The target is LYR motif-containing protein 2 from Aspergillaceae, represented by a sequence that may be one domain of it. Its binding site is a largely helical surface on which aromatic and aliphatic side chains lie among charged and polar ones.

Target sequence: MGQFIQRGRVLSFWREIVRTLNKIPPSSTRNELRSYARQEFERHREVTDSQHIRYLLSTGKTEFQTMSRYINEQVVG

The starting design is an 81-residue minibinder that meets this surface with two helices, chiefly helix 2.

Starting sequence: SEEEKEEKLAKINVALVEVRNKLAQKKREKRAFEEKVAESAEEMSEEEKRSAADTRKTKLSMIKAWKALIKFLEERRAALQ

Structure prediction before any mutation:
């Protein structure tokens, strides 16, 4: 039961990443980042391993937030 | 203005140093992860092996994402000349 709640949080996290990436102007880099995010989202649809989910939520979220900051600083100006 | 362009270039160069350092750190972390998995391989259950494979794929995807970010910053820098 707890794994289903965490899995929902992981999928929501990946969807948020995709929405953020869609704000970037079209470029080959945006396409690469969107492709990586989509692949991870599709792969995580069936993942229930709590150790991997904890890794993603604790480490991956922080890394995405950092990457988003660098991207947003360049897109905004 | 030329001053605004120079300021943006300086910020991009700082960001490139930081992102390149982050990428190097992520590569080291993945290597350490693989070494630990190799040390435990004979004791790992099939579930643990599958979990490690999933983690490996995510770590590789993150490394590719950091590489793409470097390319993005390099493209922005080139546009400013």
């Amino acid at each position: 039961m707890g794994q289903f709640i965490q899995r929902g949080r992981v999928l929501s996290f990946w969807r948020e990443i995709v929405r953020t990436l869609n704000k970037i102007p079209p470029s080959s880099t945006r396409n690469e980042l969107r492709s990586y995010a989509r692949q991870e989202f599709e792969r995580h649809r069936e993942v229930t391993d709590s150790q991997h989910i904890r890794y993603l939520l604790s480490t991956g979220k922080t890394e995405f937030q950092t990457m988003s900051r660098y991207i947003n600083e360049q897109v905004v100006g | 203005s030329e001053e605004e362009k120079e300021e943006k270039l300086a910020k991009i160069n700082v960001a490139l140093v930081e992102v390149r350092n982050k990428l190097a750190q992520k590569k080291r972390e993945k290597r350490a992860f693989e070494e630990k998995v190799a040390e435990s391989a004979e004791e790992m259950s099939e579930e643990e092996k599958r979990s490690a494979a999933d983690t490996r794929k995510t770590k590789l995807s993150m490394i590719k994402a950091w590489k793409a970010l470097i390319k993005f910053l390099e493209e922005r820098r080139a546009a400013l000349q």

None of the binders discussed here has been made or tested, so all structures and outcomes are computed. Each trial mutates the current lead, the best binder so far, and is compared with it.

Trial 1 applies K59R+F72N+E75R+R76E to helix 2. Beforehand, K59 rests on target Y55, F72 on target T29 and Q74, E75 grazes target S28 and T29, and R76 hydrogen-bonds to the backbone of target Q74. The mutations yield a binder predicted to grip the target less firmly than the starting design, which stays the lead. R59 keeps its contact and R75 hydrogen-bonds to target S28 and T29, but N72 and E76 both leave target Q74, a loss that may outweigh the new bonds.

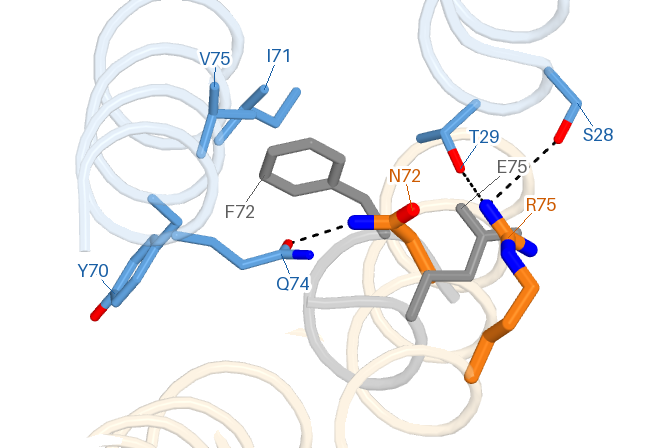
F72N+E75R near target S28, T29 and Q74, with old side chains in gray, new ones in orange and target residues in blue. These views use one predicted model apiece and draw its polar contacts as dashes; the text follows the consensus of the predictions, so the two can differ.

Trial 2, K71H+E75L, replaces a lysine salt-bridged to target E32 and the glutamate beside target S28 and T29. Predicted engagement of the target wanes, and the variant is dropped. H71 only brushes target S28 and T29, and L75 only the latter, so the missing charge pair is a plausible cause.

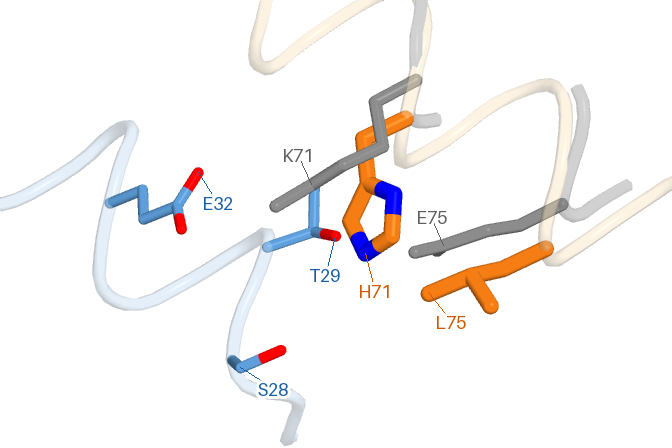
K71H+E75L beside target S28, T29 and E32.

Trial 3 makes T58S+K64A in the middle of helix 2, where T58 hydrogen-bonds to target E40, R43 and H52 and lies against target Y55, while K64 leans on target Y36. The pair yields a looser predicted binder and is not kept. A64 still meets target Y36, but S58 scarcely reaches target E40 and R43. Threonine's methyl group may both supply packing and orient its hydroxyl.

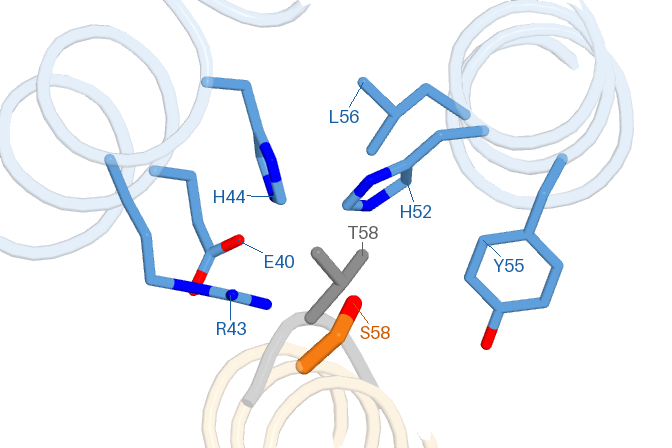
T58S among target E40, R43, H52 and Y55.

Trial 4 is S61T+W66Y. Binder S61 hydrogen-bonds to target E40, and W66 to target E63 while also covering target T66 and M67. With these mutations, predicted binding improves, and the variant becomes the current lead. T61 keeps its bond and adds packing against target Y36, while Y66 preserves its own bond and the contacts with target T66 and M67. Elsewhere, binder E18 gains a salt bridge with target R69. The added methyl or the smaller ring may seat the helices better, but their effects cannot be separated.

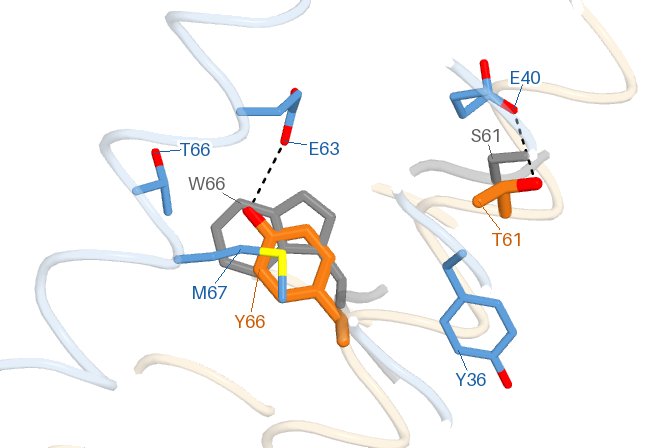
S61T+W66Y with target Y36, E40, E63, T66 and M67.

Trial 5, K22H+A65M, alters a helix 1 lysine that touches target T66 and a helix 2 alanine that touches target M67. Modelling suggests that the binder gains affinity, and both mutations are carried forward. H22 retains the old contact and adds packing and a hydrogen bond with target Y70, while M65 spans target L33, Y36 and M67. The flexible methionine probably fills hydrophobic space that alanine leaves open, although histidine may share the credit.

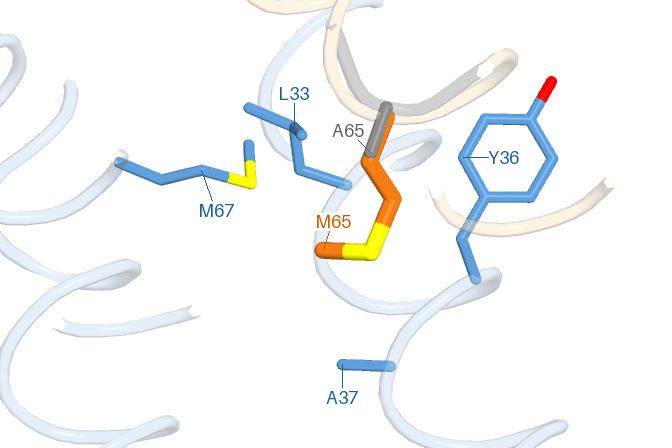
A65M against target L33, Y36, A37 and M67.

Trial 6 introduces S51N+D54I+A68L+K71R along helix 2. In the current lead, S51 has no stable partner, D54 forms a salt bridge with target R43 and a hydrogen bond with target H44, A68 touches target L33, and K71 pairs with target E32. The resulting binder is predicted to grip the target more firmly and takes over as the lead. N51 hydrogen-bonds to target H52, I54 lies against target R43, V47 and H52, and L68 covers target E32, L33 and Y36. R71 keeps the salt bridge and adds a hydrogen bond to target T29. Broader nonpolar contact and the new bonds together appear to repay the loss of aspartate's polar interactions.

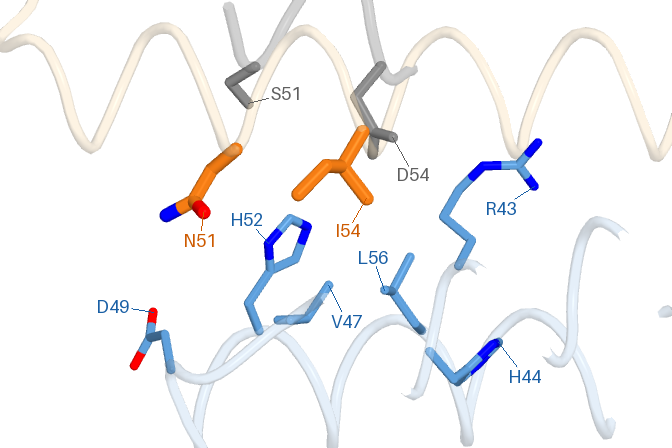
S51N+D54I near target R43, H44, V47 and H52.

Trial 7 places K11R+I12V in helix 1, where K11 makes no lasting contact and I12 rests on target Q74. Predicted engagement persists essentially unchanged, and the current lead stands. R11 skims target E73 and Q74, and V12 only just reaches the latter, which suggests that this edge tolerates conservative substitutions.

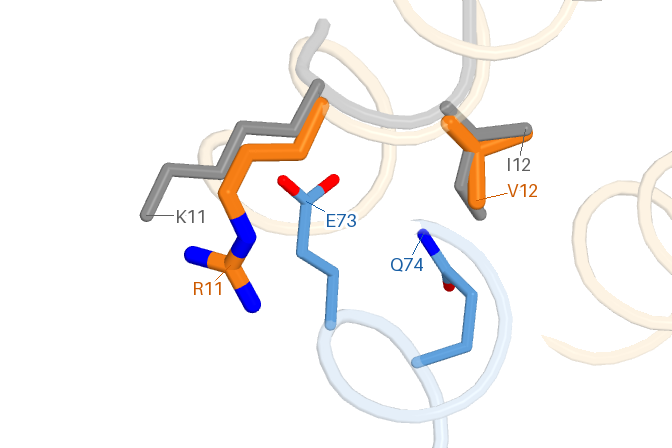
K11R+I12V beside target E73 and Q74.

Trial 8, K11A+A15I, changes the same free lysine and an alanine lying on target Y70. It yields a looser binder in the model and is set aside. A11 remains out of contact, whereas I15 reaches target Y70, E73 and Q74, and distant binder N51 loses its bond to target H52. The larger side chain may shift the binder, since the local contacts alone do not explain the decline.

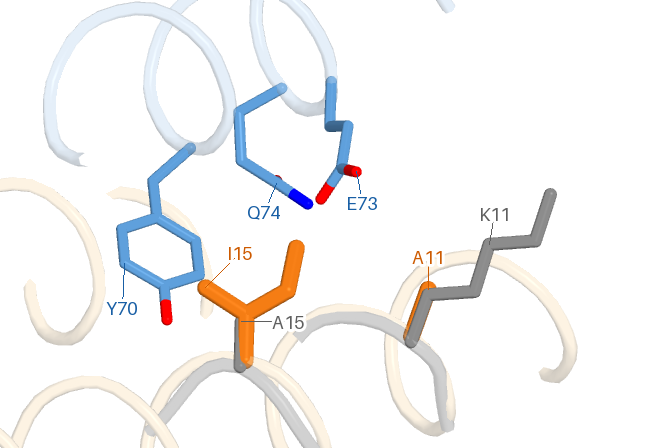
K11A+A15I with target Y70, E73 and Q74.

Trial 9 is T58M+M65A. In the current lead, T58 hydrogen-bonds to target E40 and touches target L56, and M65 nestles among target L33, Y36, A37 and M67. With this pair, predicted binding weakens, so the lead is retained. M58 contacts target E40, L56 and T59 without the hydrogen bond, and A65 reaches only target M67. Emptying the hydrophobic patch is a likely cost, consistent with trial 5, though the lost hydroxyl may also matter.

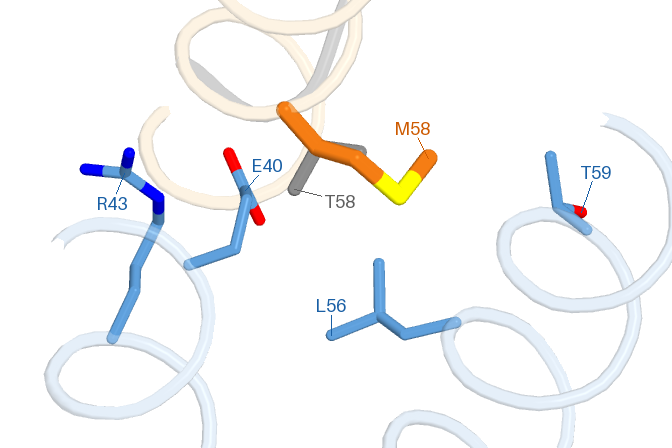
T58M among target E40, R43, L56 and T59.

Trial 10, I12Q+V19F, alters helix 1 residues that sit against target Q74 and Y70, respectively. Modelling suggests a large loss of affinity, and neither mutation is kept. Q12 gains a hydrogen bond to target Q74 and F19 still meets target Y70, but binder N51 and I54 lose interactions with target H52, as does binder Y66 with target T66. One reading is that the bulky phenylalanine displaces helix 2 from its seat.

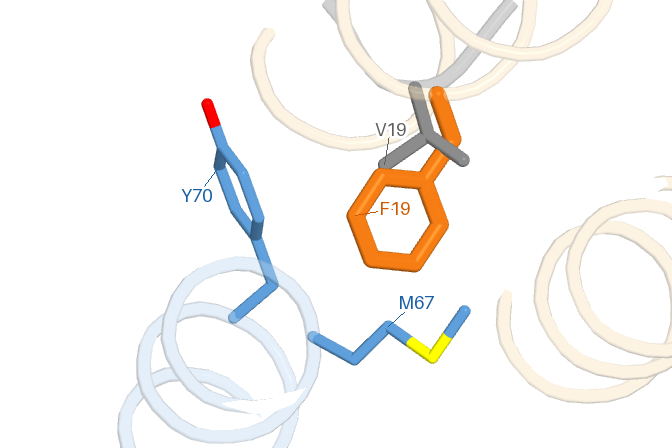
V19F near target M67 and Y70.

Trial 11 makes E18T+Y66L. Binder E18 hydrogen-bonds to target Y70, while binder Y66 bonds to target E63 and covers target T66 and M67. The variant is predicted to grip far less firmly than the current lead and is discarded. T18 touches target Y70 without bonding to it, and L66 merely grazes target M67. Leucine seems to lack the ring's reach and polar tip, though the change in helix 1 may contribute.

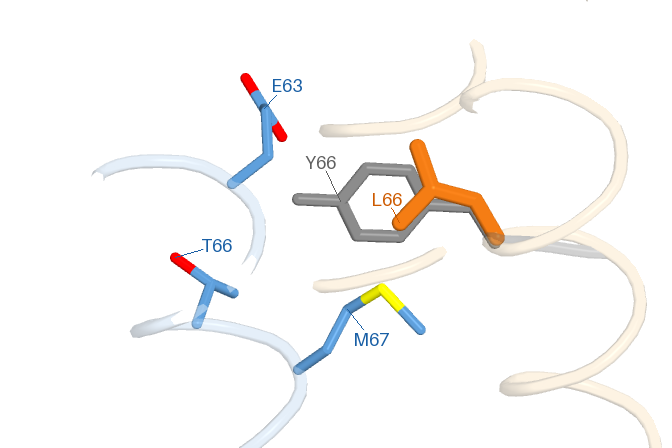
Y66L facing target E63, T66 and M67.

Trial 12, N51S+L68E, replaces the asparagine bonded to target H52 and the leucine spread over target E32, L33 and Y36. Computed engagement wanes sharply, leaving the lead unchanged. S51 holds no steady contact, and E68 leaves target Y36 while remaining against target E32 and L33. Repulsion between the glutamates, with a charge pressed onto nonpolar surface, probably compounds the lost hydrogen bond.

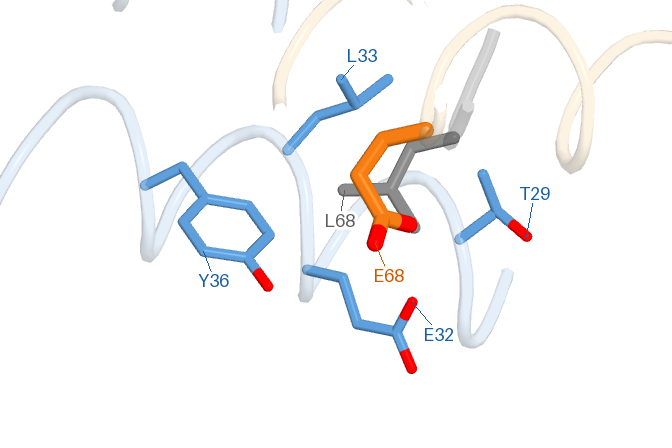
L68E beside target E32, L33 and Y36.

Trial 13 applies K57P+L73F to helix 2 residues that lean on target R43 and Q74, respectively. This yields a looser predicted binder, which is not carried forward. Both contacts survive and F73 adds target Y70, but binder I12 loses its packing with target Q74, and binder A15 and E18 lose interactions with target Y70. Phenylalanine may crowd helix 1, and proline, lacking a backbone amide hydrogen, may strain helix 2.

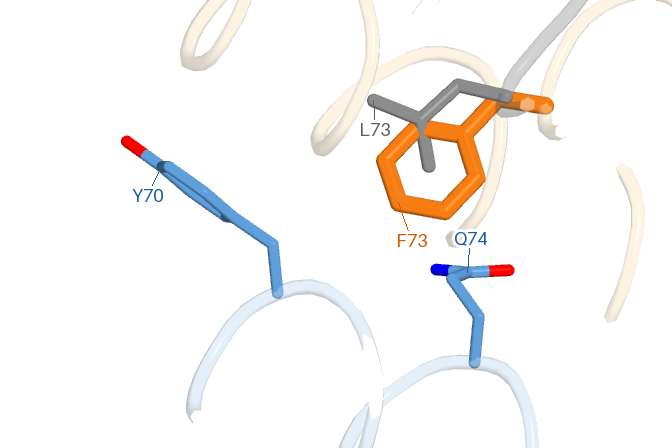
L73F with target Y70 and Q74.

Trial 14 is I54E+R71K. The isoleucine lies on target R43, V47 and H52, and the arginine engages target T29 and E32. With these mutations, modelled binding weakens and the current lead remains. E54 forms a salt bridge and a backbone hydrogen bond with target R43 but gives up the packing, while K71 makes only glancing contacts. As in trial 6, a charge pair at binder position 54 may be worth less than nonpolar coverage, although position 71 changes in both trials.

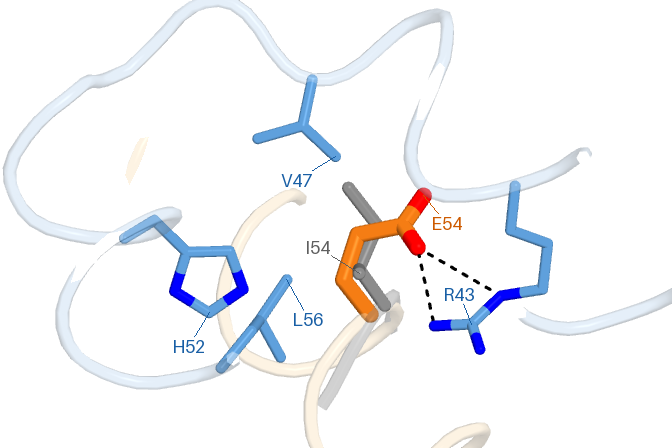
I54E among target R43, V47, H52 and L56.

Trial 15, T55V+Y66R, exchanges a threonine hydrogen-bonded to target H52 and the tyrosine seated on target E63, T66 and M67. Modelling suggests that the binder loses affinity, and the variant is dropped. V55 lies against target Y55 instead, and R66 hardly meets target E63 or M67. Even with an acidic neighbor available, a flexible cation appears to be a poor substitute for the ring.

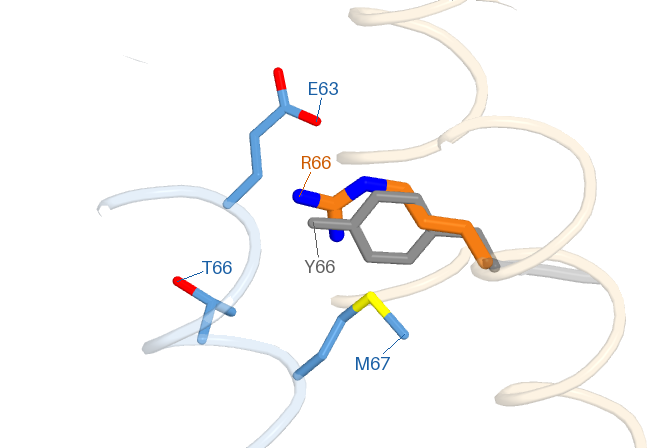
Y66R facing target E63, T66 and M67.

Trial 16 makes K59Y+R71D. Binder K59 only brushes target Y55, whereas R71 hydrogen-bonds to target T29 and pairs with target E32. The predicted grip is far less firm, and the lead is kept. Y59 finds no stable partner, and D71 just grazes target T29. Putting a short acid in place of the salt-bridging arginine is the likelier cause.

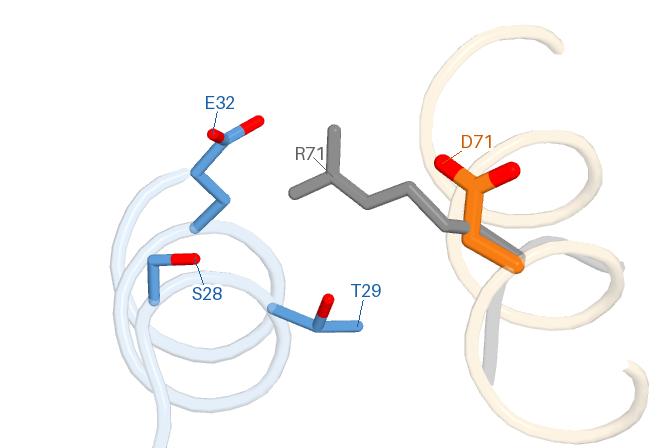
R71D near target S28, T29 and E32.

Trial 17, H22K+N51S+I54D+L68A, restores starting residues. In the current lead, H22 touches target T66 and Y70, N51 bonds to target H52, I54 covers target R43, V47 and H52, and L68 covers target E32, L33 and Y36. Predicted engagement falls steeply, and the reversions are not adopted. D54 recovers its polar bonds to target R43 and H44, but K22 scarcely meets target T66, S51 disengages, and A68 keeps only target L33. The combined loss of packing probably accounts for much of the drop.

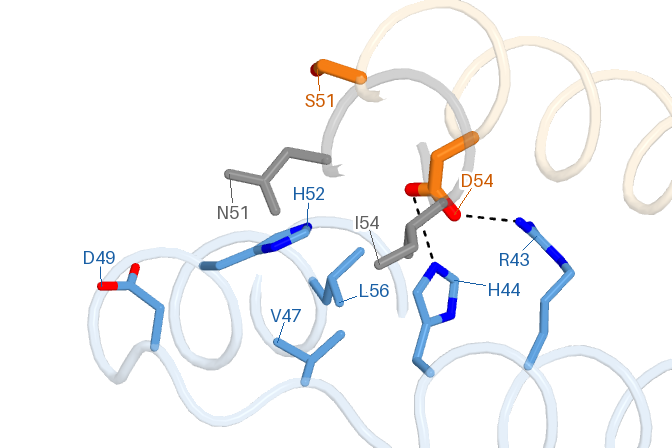
N51S+I54D near target R43, H44, V47 and H52.

The best design overall is the product of trial 6, which carries K22H+S51N+D54I+S61T+A65M+W66Y+A68L+K71R. It is predicted to bind far better than the starting design, and its interface is modelled with confidence.

Final sequence: SEEEKEEKLAKINVALVEVRNHLAQKKREKRAFEEKVAESAEEMSEEEKRNAAITRKTKLTMIKMYKLLIRFLEERRAALQ

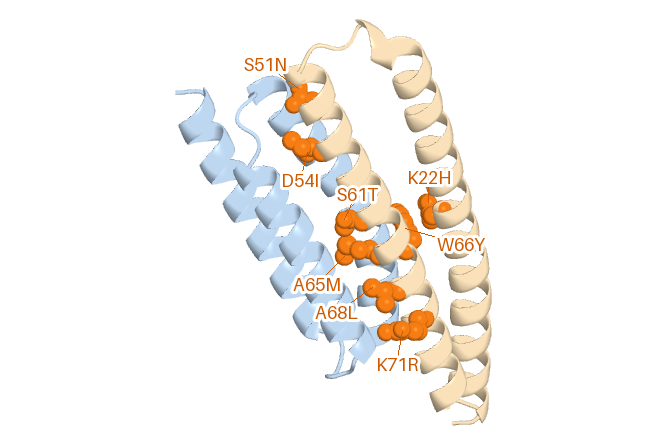
The final complex, with the target in pale blue, the binder in pale orange and the side chains that differ from the start as orange spheres.

Because every trial combines mutations, preferences at single positions remain inferences. The predictions favor a binder whose helix 2 carries the interface with substantial nonpolar side chains: M65 and L68 over target L33 and Y36, and I54 against target R43, V47 and H52. At binder position 66 they favor an aromatic ring that can hydrogen-bond to target E63, such as tyrosine, and at position 71 a long cation, preferably arginine, facing target E32. Compact polar residues complete the helix, with N51 and T55 at target H52, T58 at target E40 and T61 against target Y36, while F72 and R76 hold target Q74. On helix 1, the favored arrangement surrounds target Y70 with the small A15 and V19, the hydrogen-bonding E18 and the ring of H22.

The predictions disfavor acids at binder positions 54, 68 and 71, leucine or arginine at 66, serine or methionine at 58, alanine at 65 or 68, added bulk at 15, 19 or 73, and proline within helix 2. A new local contact tends not to help when established contacts elsewhere are lost with it.